The target is an endonuclease domain-containing protein from Deinococci.

Target sequence: MSLTPIARQLRHAMTSEEYLLWQRLRRNQLGVKFRRQEPIGRYIVDFVCFEHRVIIEADGSHHLNNPADKARDAFFASQGFVVLRFWNSDIRDNLEGVLTAIQNTISQRSR

Starting nanobody, numbered sequentially rather than by an antibody scheme: QWQLVESGGGLVQAGGSLRLSCTASGFTVEDNSMGWYRQTAGNEREWVAFIFQNGATGYADSVKGRFTISRDNAKNTVYLQMNSLKPEDTAVYYCAATDRSIDSYSWGQGTPVTVSS

In silico complex, binder last:
């Protein structure tokens, strides 16, 4: 079964922090195209820029060191993606810092 | 119990440099988002620099190119290297760590920095 129908459903169910971030990523506001809730392999990522192979994940966990994230991130790294996982509290409380970190990563990969 | 202890503040002439340190206890800096805010009298704290748990860094426009944030995981310490200091950099500098257990920041006590002309 394709993940595309599941990805369509998830695009309608954003957390408030995902919504805050998407409002700043959409429409090429950082100079590159991001897609949301995109399937890559067997995973669905919160946001991705395919041009620079940057994945962005919002994380609402209240606990450190989620082991499932390590296997997921290793897969994406094997495919040439860098994964930037930001905590929801960082997105909510320091959105400008999150955006500048994303822009810096894109710039480093553009070289 | 999370604690953040700042050091390295003081008086410096314009154009000079300072390095602020923030030593953490009760958690590891490697696993957490941490950074610096600053505050002048009568104003809200303003963001200065952050290093996120993923290692990415961000800087406020007013300090970009002059300040560098880094971490030393072995010493459980985050640094703010402040170069080319200006009188407008005068403030109390606060270390902050994203404390996901309370869905908020944990703050240090602050370290004053005065930049004289």
């Amino acid at each position: 079964m394709s993940l595309t129908p599941i990805a369509r459903q998830l695009r309608h169910a954003m957390t408030s922090e995902e919504y805050l971030l998407w409002q700043r990523l959409r429409r090429n506001q950082l100079g590159v195209k991001f897609r949301r809730q995109e399937p890559i392999g067997r995973y669905i990522v919160d946001f991705v820029c395919f041009e620079h192979r940057v994945i962005i994940e919002a994380d609402g966990s209240h606990h450190l060191n989620n082991p499932a994230d390590k296997a997921r991130d290793a897969f994406f790294a094997s495919q040439g993606f860098v994964v930037l996982r930001f905590w929801n509290s960082d997105i909510r409380d320091n959105l400008e810092g999150v955006l500048t970190a994303i822009q810096n990563t894109i710039s480093q990969r553009s070289r | 119990q999370w604690q953040l202890v700042e050091s390295g503040g003081g008086l410096v002439q314009a154009g000079g440099s300072l390095r602020l340190s923030c030593t953490a206890s009760g958690f590891t800096v490697e696993d957490n988002s941490m950074g610096w805010y600053r505050q002048t009298a009568g104003n809200e704290r303003e963001w200065v620099a952050f290093i996120f748990q993923n290692g990415a860094t961000g800087y406020a426009d007013s300090v970009k190119g002059r300040f560098t944030i880094s971490r030393d995981n072995a010493k459980n310490t985050v640094y703010l290297q402040m170069n080319s200091l200006k009188p407008e950099d005068t403030a109390v500098y606060y270390c902050a760590a994203t404390d996901r257990s309370i869905d908020s920041y944990s703050w240090g006590q602050g370290t004053p920095v005065t930049v004289s002309s």

All structures and binding outcomes here are computed predictions, and none has been checked by experiment.

## Design 1: Thr98Ser

Thr98, in the binder's CDR3, rests against the target's Trp87 and Asp90 and hydrogen-bonds to the latter. Against the running best, which is the starting nanobody, the Thr98Ser variant loses on predicted affinity. Serine keeps the hydrogen bond and the Trp87 contact but no longer packs against Asp90. Without threonine's methyl group, it may be too polar a neighbour for the tryptophan ring.

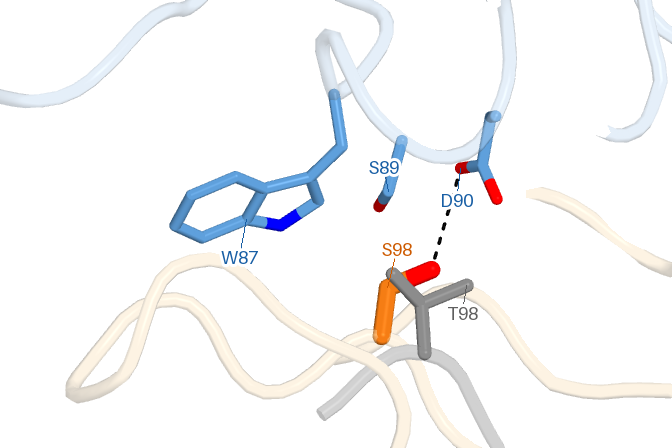
Thr98Ser, with the old side chain in gray, the new one in orange, and target residues Trp87, Ser89 and Asp90 in blue. Here and below, any dashes link polar atoms that lie close in one sampled model; the discussion ignores those that don't recur across predictions.

## Design 2: Gly58Thr

Gly58 in CDR2 only grazes the target's Gly97, Thr100, Ala101 and Asn104, all in a helix. Compared with the running best, the Gly58Thr variant is predicted to bind worse. Threonine does settle against Gly97, Thr100 and Ala101, but the binder's neighbouring Thr57 loses its backbone hydrogen bond to Asn104. The branched side chain may be bulky enough to nudge the backbone away from the helix.

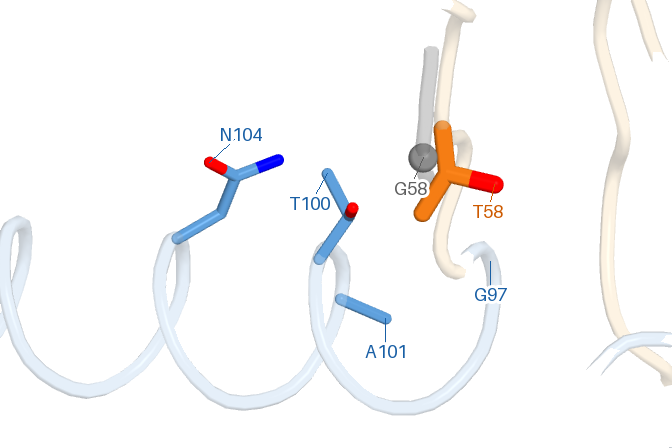
Gly58Thr with target residues Gly97, Thr100, Ala101 and Asn104.

## Design 3: Phe52Arg

Phe52 in CDR2 lies among the target's Phe86, Asp90, Gly97, Val98 and Ala101. The Phe52Arg variant shows far poorer predicted binding. No reliable bound structure emerges, so the arginine's contacts are unknown. Apart from Asp90 this patch is nonpolar, and it probably suits a flat aromatic ring much better than a flexible, charged side chain that is costly to bury.

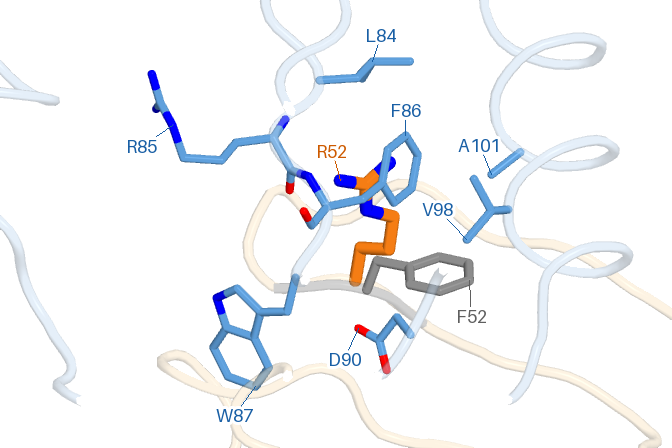
Phe52Arg laid onto the earlier design's pose, with target residues including Phe86, Asp90, Val98 and Ala101.

## Design 4: Tyr105Ala

Tyr105 in CDR3 leans on the target's Asp93. In comparison to the running best, the binder carrying Tyr105Ala shows a large loss of predicted affinity. The variant cannot be placed on the target with confidence. The Asp93 contact alone hardly explains so large an effect, so the ring may also help hold CDR3 in a binding shape.

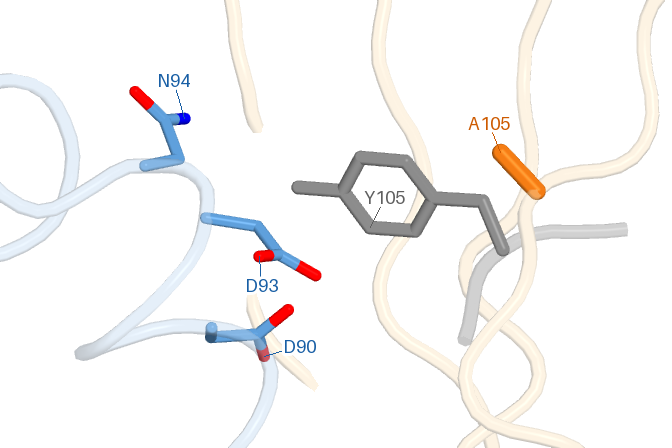
Tyr105Ala with target residues Asp90, Asp93 and Asn94.

## Design 5: Asn54Gln/Thr98Tyr

Asn54 in CDR2 touches the target's Leu84 and hydrogen-bonds to the backbone of Arg85, while the binder's Thr98 sits against Trp87 and Asp90. With Asn54Gln/Thr98Tyr, the binder is predicted to end up binding worse. Its placement is too uncertain to assign new contacts. Tyrosine could be too large for position 98, but the two mutations arrive together and neither can be singled out.

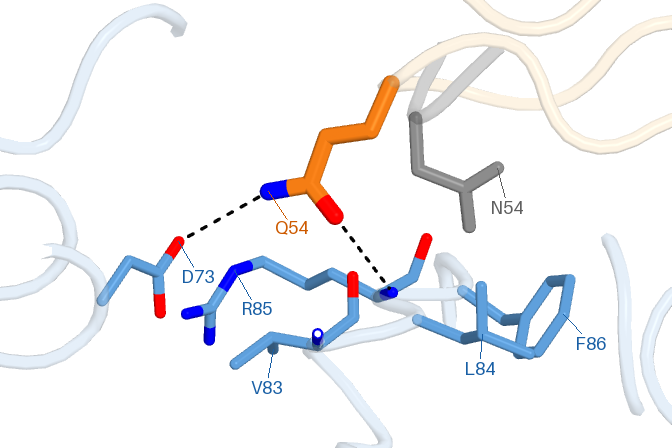
Asn54Gln with target residues including Val83, Leu84, Arg85 and Phe86.

## Design 6: Asn54Asp

This time the binder's Asn54, beside the target's Leu84 and Arg85, changes alone. Against the running best, the Asn54Asp variant ties on predicted affinity, and asparagine stays. Aspartate gives up the Leu84 contact but still hydrogen-bonds to the Arg85 backbone. That suggests the backbone bond is this position's main job, and that either an amide or a carboxylate can do it.

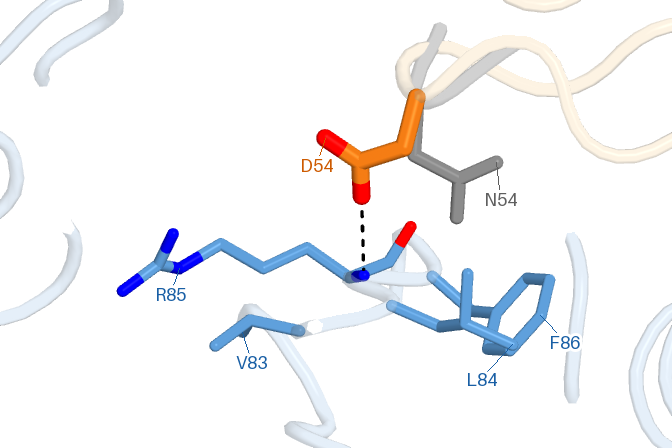
Asn54Asp with target residues Val83, Leu84, Arg85 and Phe86.

## Design 7: Met34Val

Met34 in CDR1 has no consistent contact with the target. Set beside the running best, the Met34Val variant has better computed binding, and the mutation is carried forward.

Valine makes no lasting contact either, but other binder residues gain some. Framework Tyr37 hydrogen-bonds to the backbone of the target's Asp93, Gln53 hydrogen-bonds to its Trp87, and Tyr105 reaches its Asn94. Position 34 usually points into a nanobody's core, so a shorter, branched residue may subtly reposition the binding surface.

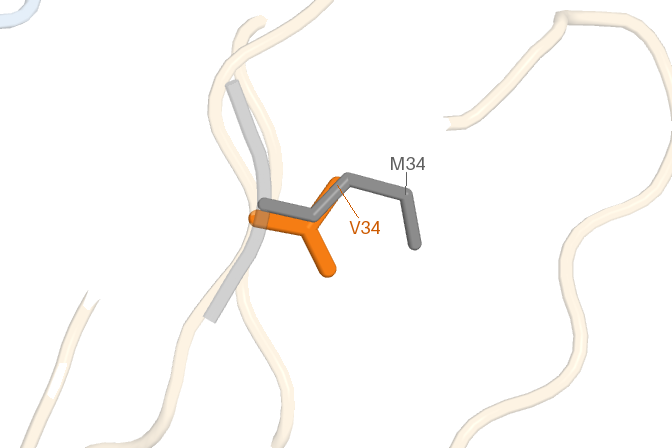
Met34Val, with no target residue close enough to be drawn.

## Design 8: Thr98Ser

With Val34 in place, the binder's Thr98 contacts only the target's Trp87. On this background, the Thr98Ser variant shows poorer predicted binding. Serine stays against Trp87 and adds a hydrogen bond to the target's Ser89, but the binder's Gln53 loses its bond to Trp87. Serine has now fared worse on two backgrounds despite forming a hydrogen bond in each, which suggests polarity is worth little here.

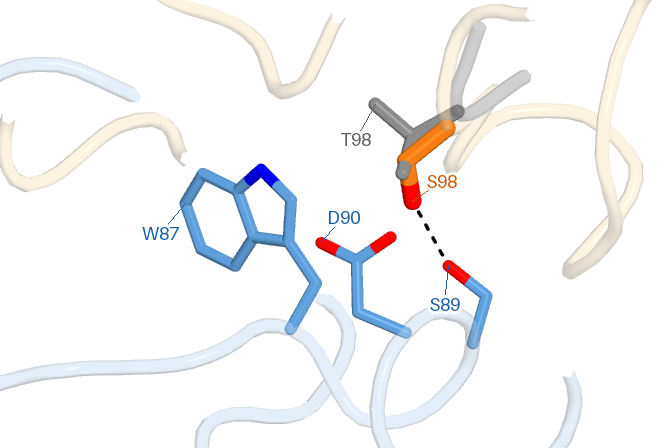
Thr98Ser with target residues Trp87, Ser89 and Asp90.

## Design 9: Asp103Glu

Asp103 in CDR3 holds the target's Arg92 through a salt bridge and a backbone hydrogen bond. Relative to the running best, the binder carrying Asp103Glu shows a loss of modelled affinity. Glutamate only brushes Arg92. The binder's Thr98 regains its hydrogen bond to Asp90, but Tyr37 and Gln53 lose their new bonds, and Tyr105 stops packing against Asp90. Since the charge is unchanged, the extra length probably spoils the geometry.

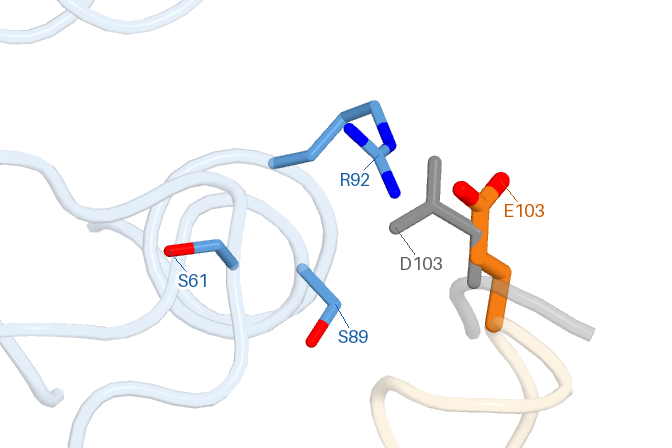
Asp103Glu with target residues Ser61, Ser89 and Arg92.

## Design 10: Tyr105Val

The binder's Tyr105 now lies across the target's Asp90, Asp93 and Asn94 and hydrogen-bonds to Asp90. As for Tyr105Val, the binder ends up binding far worse in the prediction.

Valine has no stable contact with the target. Elsewhere in the binder, Tyr37 and Gln53 lose hydrogen bonds, Trp47 leaves Asn94, and Asp103 comes near the like-charged Asp93. New Thr98 contacts with the target's Ser89 and Asp90 do not compensate. Valine seems too short to span the gap that tyrosine fills.

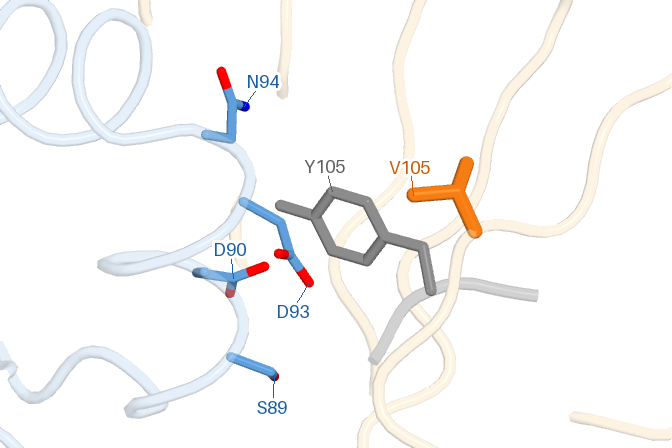
Tyr105Val with target residues Ser89, Asp90, Asp93 and Asn94.

## Design 11: Gly58Ala

The binder's Gly58 still just skims the target helix at Gly97, Thr100, Ala101 and Asn104. Against the running best, the Gly58Ala variant wins on predicted affinity, so Ala58 joins Val34. Alanine packs against Gly97, Thr100 and Ala101, as threonine does, but without costing the binder's Thr57 its bond to Asn104. A single methyl group appears to fill the space without crowding it.

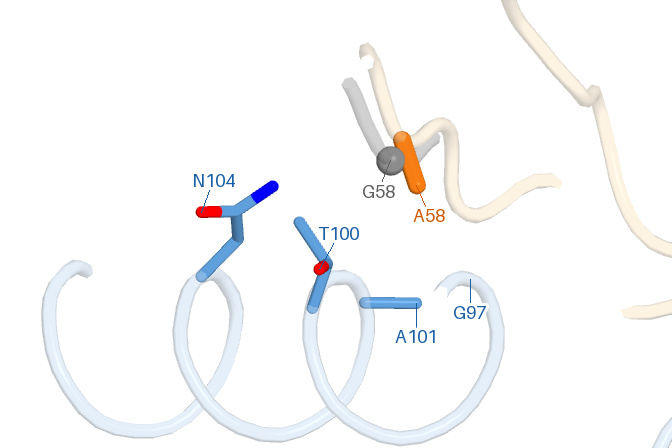
Gly58Ala with target residues Gly97, Thr100, Ala101 and Asn104.

## Design 12: Tyr105Asn

In the new running best, Tyr105 keeps its hydrogen bond to the target's Asp90 and its packing against Asp90, Asp93 and Asn94. The Tyr105Asn variant's computed binding comes out worse. Asparagine fails to engage the target, and the binder's Asp31, Tyr37 and Gln53 lose hydrogen bonds, although its Asn32 and Thr98 gain contacts. A polar group apparently cannot stand in for tyrosine without the ring's reach.

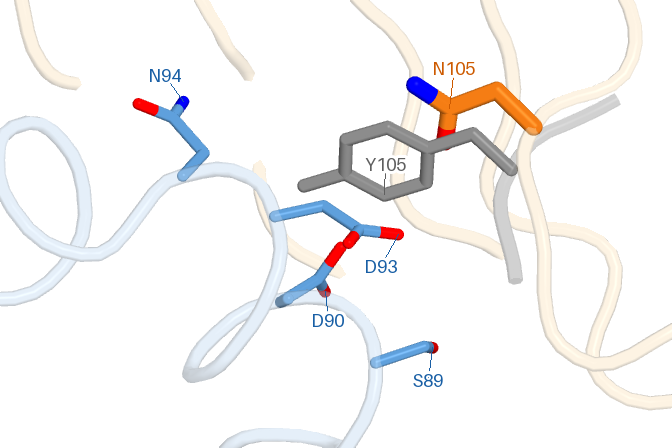
Tyr105Asn with target residues Ser89, Asp90, Asp93 and Asn94.

## Design 13: Asn54Gln/Ser104Arg

The binder's Asn54 touches the target's Leu84 and bonds to the Arg85 backbone, and Ser104 in CDR3 hydrogen-bonds to the target's Asp93. The Asn54Gln/Ser104Arg variant shows better predicted binding, and both mutations are kept.

Gln54 preserves the backbone bond and packs against Arg85 instead of Leu84. Arg104 lies along the target's Arg92 and Asp93 and forms a salt bridge with Asp93. The binder's Tyr105 also reaches Ser89, while its Asp103 loses both links to Arg92. The new charge pair is a plausible source of the gain, but neither mutation is tested alone.

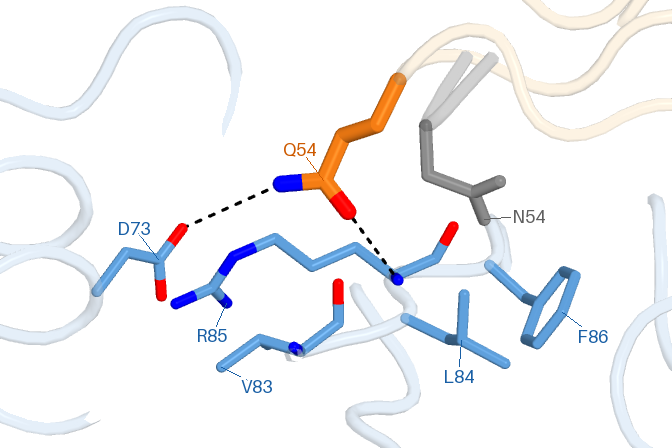
Asn54Gln with target residues including Val83, Leu84, Arg85 and Phe86.

## Design 14: Ala58Gln

The binder's Ala58 fits against the target's Gly97, Thr100 and Ala101. Compared with the running best, the binder carrying Ala58Gln shows a loss of predicted affinity.

Glutamine keeps only Ala101 from that set and adds a hydrogen bond to the target's Asn104. The binder's Tyr37 and Gln53 gain hydrogen bonds, but its Phe52 comes off Ala101, Trp47 comes off Asn94, and Asp31 loses its bond to Trp87. As with threonine, a side chain larger than alanine seems to disturb the surrounding fit.

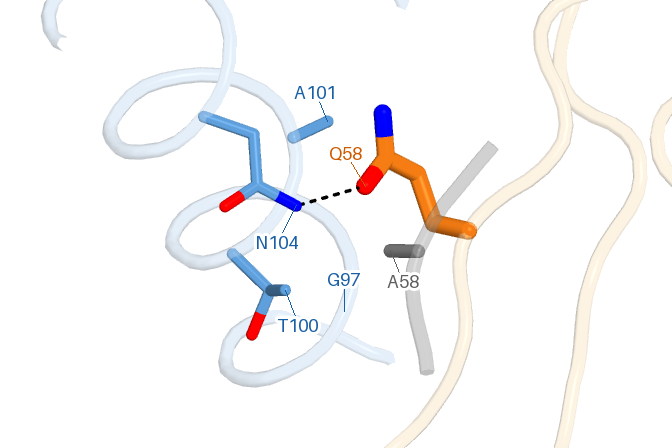
Ala58Gln with target residues Gly97, Thr100, Ala101 and Asn104.

## Design 15: Tyr105Thr

By now the binder's Tyr105 covers the target's Ser89, Asp90, Asp93 and Asn94, with a hydrogen bond to Asp90 and another from its backbone to Asp93. With Tyr105Thr, the binder is expected to bind far worse.

Threonine holds none of these contacts steadily. The binder's Asp31 and Tyr37 lose hydrogen bonds and its Trp47 leaves Thr100, although Asp103 recovers its salt bridge to Arg92. Small replacements fall short whether polar or nonpolar, which points to a need for tyrosine's size and shape.

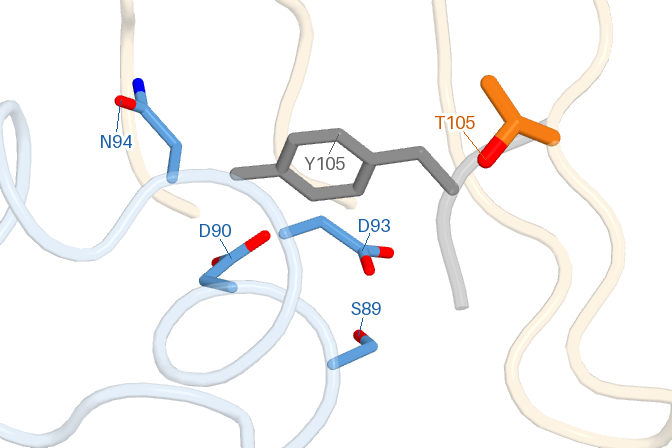
Tyr105Thr with target residues Ser89, Asp90, Asp93 and Asn94.

## Design 16: Val34Met/Gln54Asp

The binder's Val34 has no regular target contact, while its Gln54 lies against the target's Arg85 and bonds to that residue's backbone. Against the running best, the Val34Met/Gln54Asp variant loses on predicted affinity. Met34 also stays off the target, and Asp54 keeps the bond but not the packing. The earlier single mutations make the return to methionine the likelier cause, though this pair cannot separate the two effects.

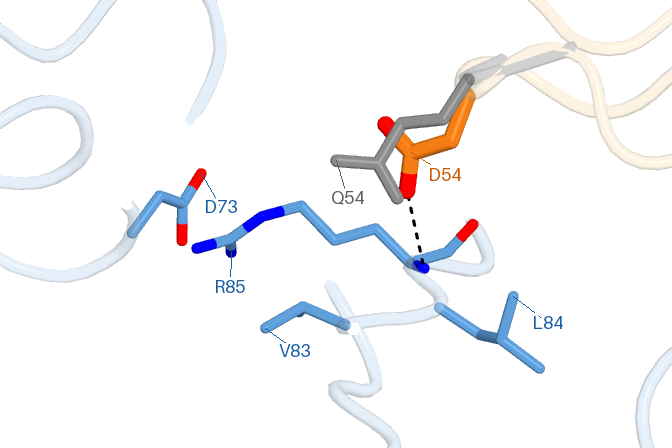
Gln54Asp with target residues Asp73, Val83, Leu84 and Arg85.

## Design 17: Arg100Ser

Arg100 in CDR3 stretches over the target's Ser61, Leu64 and Trp87. Set against the running best, the Arg100Ser variant is predicted to bind about equally well, and arginine stays. Serine makes no persistent contact with the target, so the arginine's packing seems to add little overall. Its benefit may be offset by the cost of immobilising a long, flexible side chain.

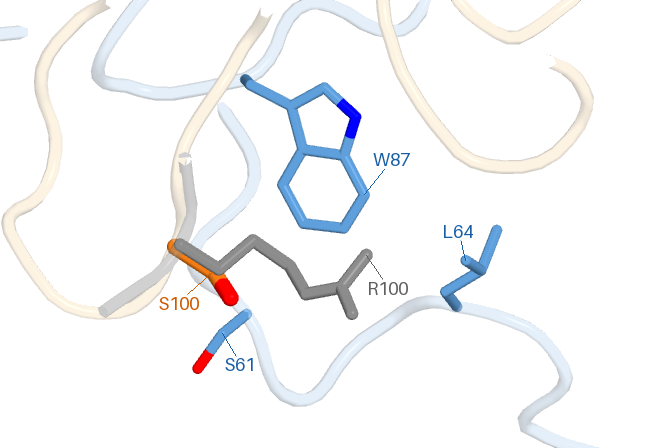
Arg100Ser with target residues Ser61, Leu64 and Trp87.

## Design 18: Thr98Ala

In the running best, Thr98 touches only the target's Trp87. The Thr98Ala variant shows essentially unchanged predicted binding, so threonine is retained.

Alanine still meets Trp87. The binder's Asp31 loses its contacts and Ala58 leaves Gly97, while Asp103 touches the target's Asn88 and approaches its like-charged Glu17. These shifts do not clearly explain a tie. Still, alanine is tolerated where serine is not, albeit on different backgrounds, hinting that a little nonpolar surface matters more here than a hydroxyl.

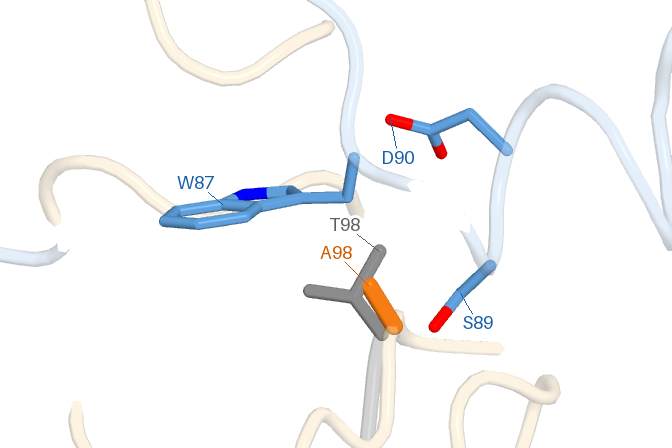
Thr98Ala with target residues Trp87, Ser89 and Asp90.

## The final design and what the target wants

The best design overall is Met34Val/Asn54Gln/Gly58Ala/Ser104Arg, reached in design 13. It is predicted to bind far better than the starting nanobody, and its interface is modelled with confidence.

Final sequence: QWQLVESGGGLVQAGGSLRLSCTASGFTVEDNSVGWYRQTAGNEREWVAFIFQQGATAYADSVKGRFTISRDNAKNTVYLQMNSLKPEDTAVYYCAATDRSIDRYSWGQGTPVTVSS

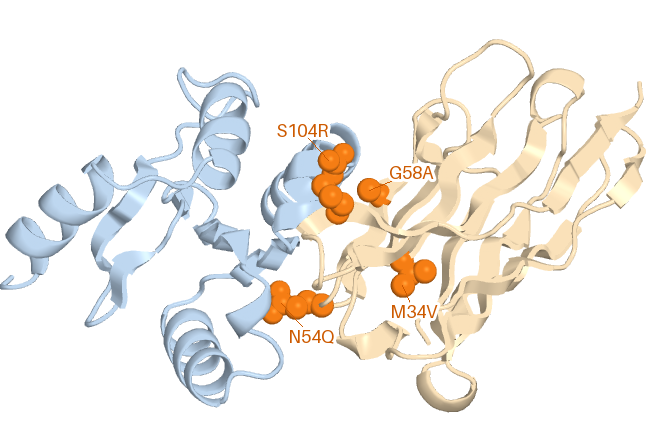
The whole final complex, with the target in pale blue, the binder in pale orange, and side chains that differ from the start as orange spheres.

The predictions favor a binder built around two aromatic residues. Phe52 covers the mostly nonpolar patch at the target's Phe86, Gly97, Val98 and Ala101, with framework Trp47 packing nearby. Tyr105 spans the target's Ser89, Asp90, Asp93 and Asn94, supplying both a broad surface and hydrogen bonds.

Around them, the predictions favor alanine at binder position 58, where the target helix seems to leave room for just a methyl group, and valine at 34, which appears to act indirectly. Position 54 suits a polar side chain that can bond to the target's Arg85 backbone. Glutamine there is favored in combination with arginine at 104, which pairs with the target's Asp93. Position 98 accepts threonine or alanine, and position 100 does about as well with serine as with arginine.

The predictions argue against arginine at 52, smaller residues at 105, threonine or glutamine at 58, and serine at 98. They also disfavor lengthening Asp103 to glutamate, at least while it pairs with the target's Arg92. Extra contacts at one position tend not to improve predicted binding when they unsettle the packing and hydrogen bonds around it.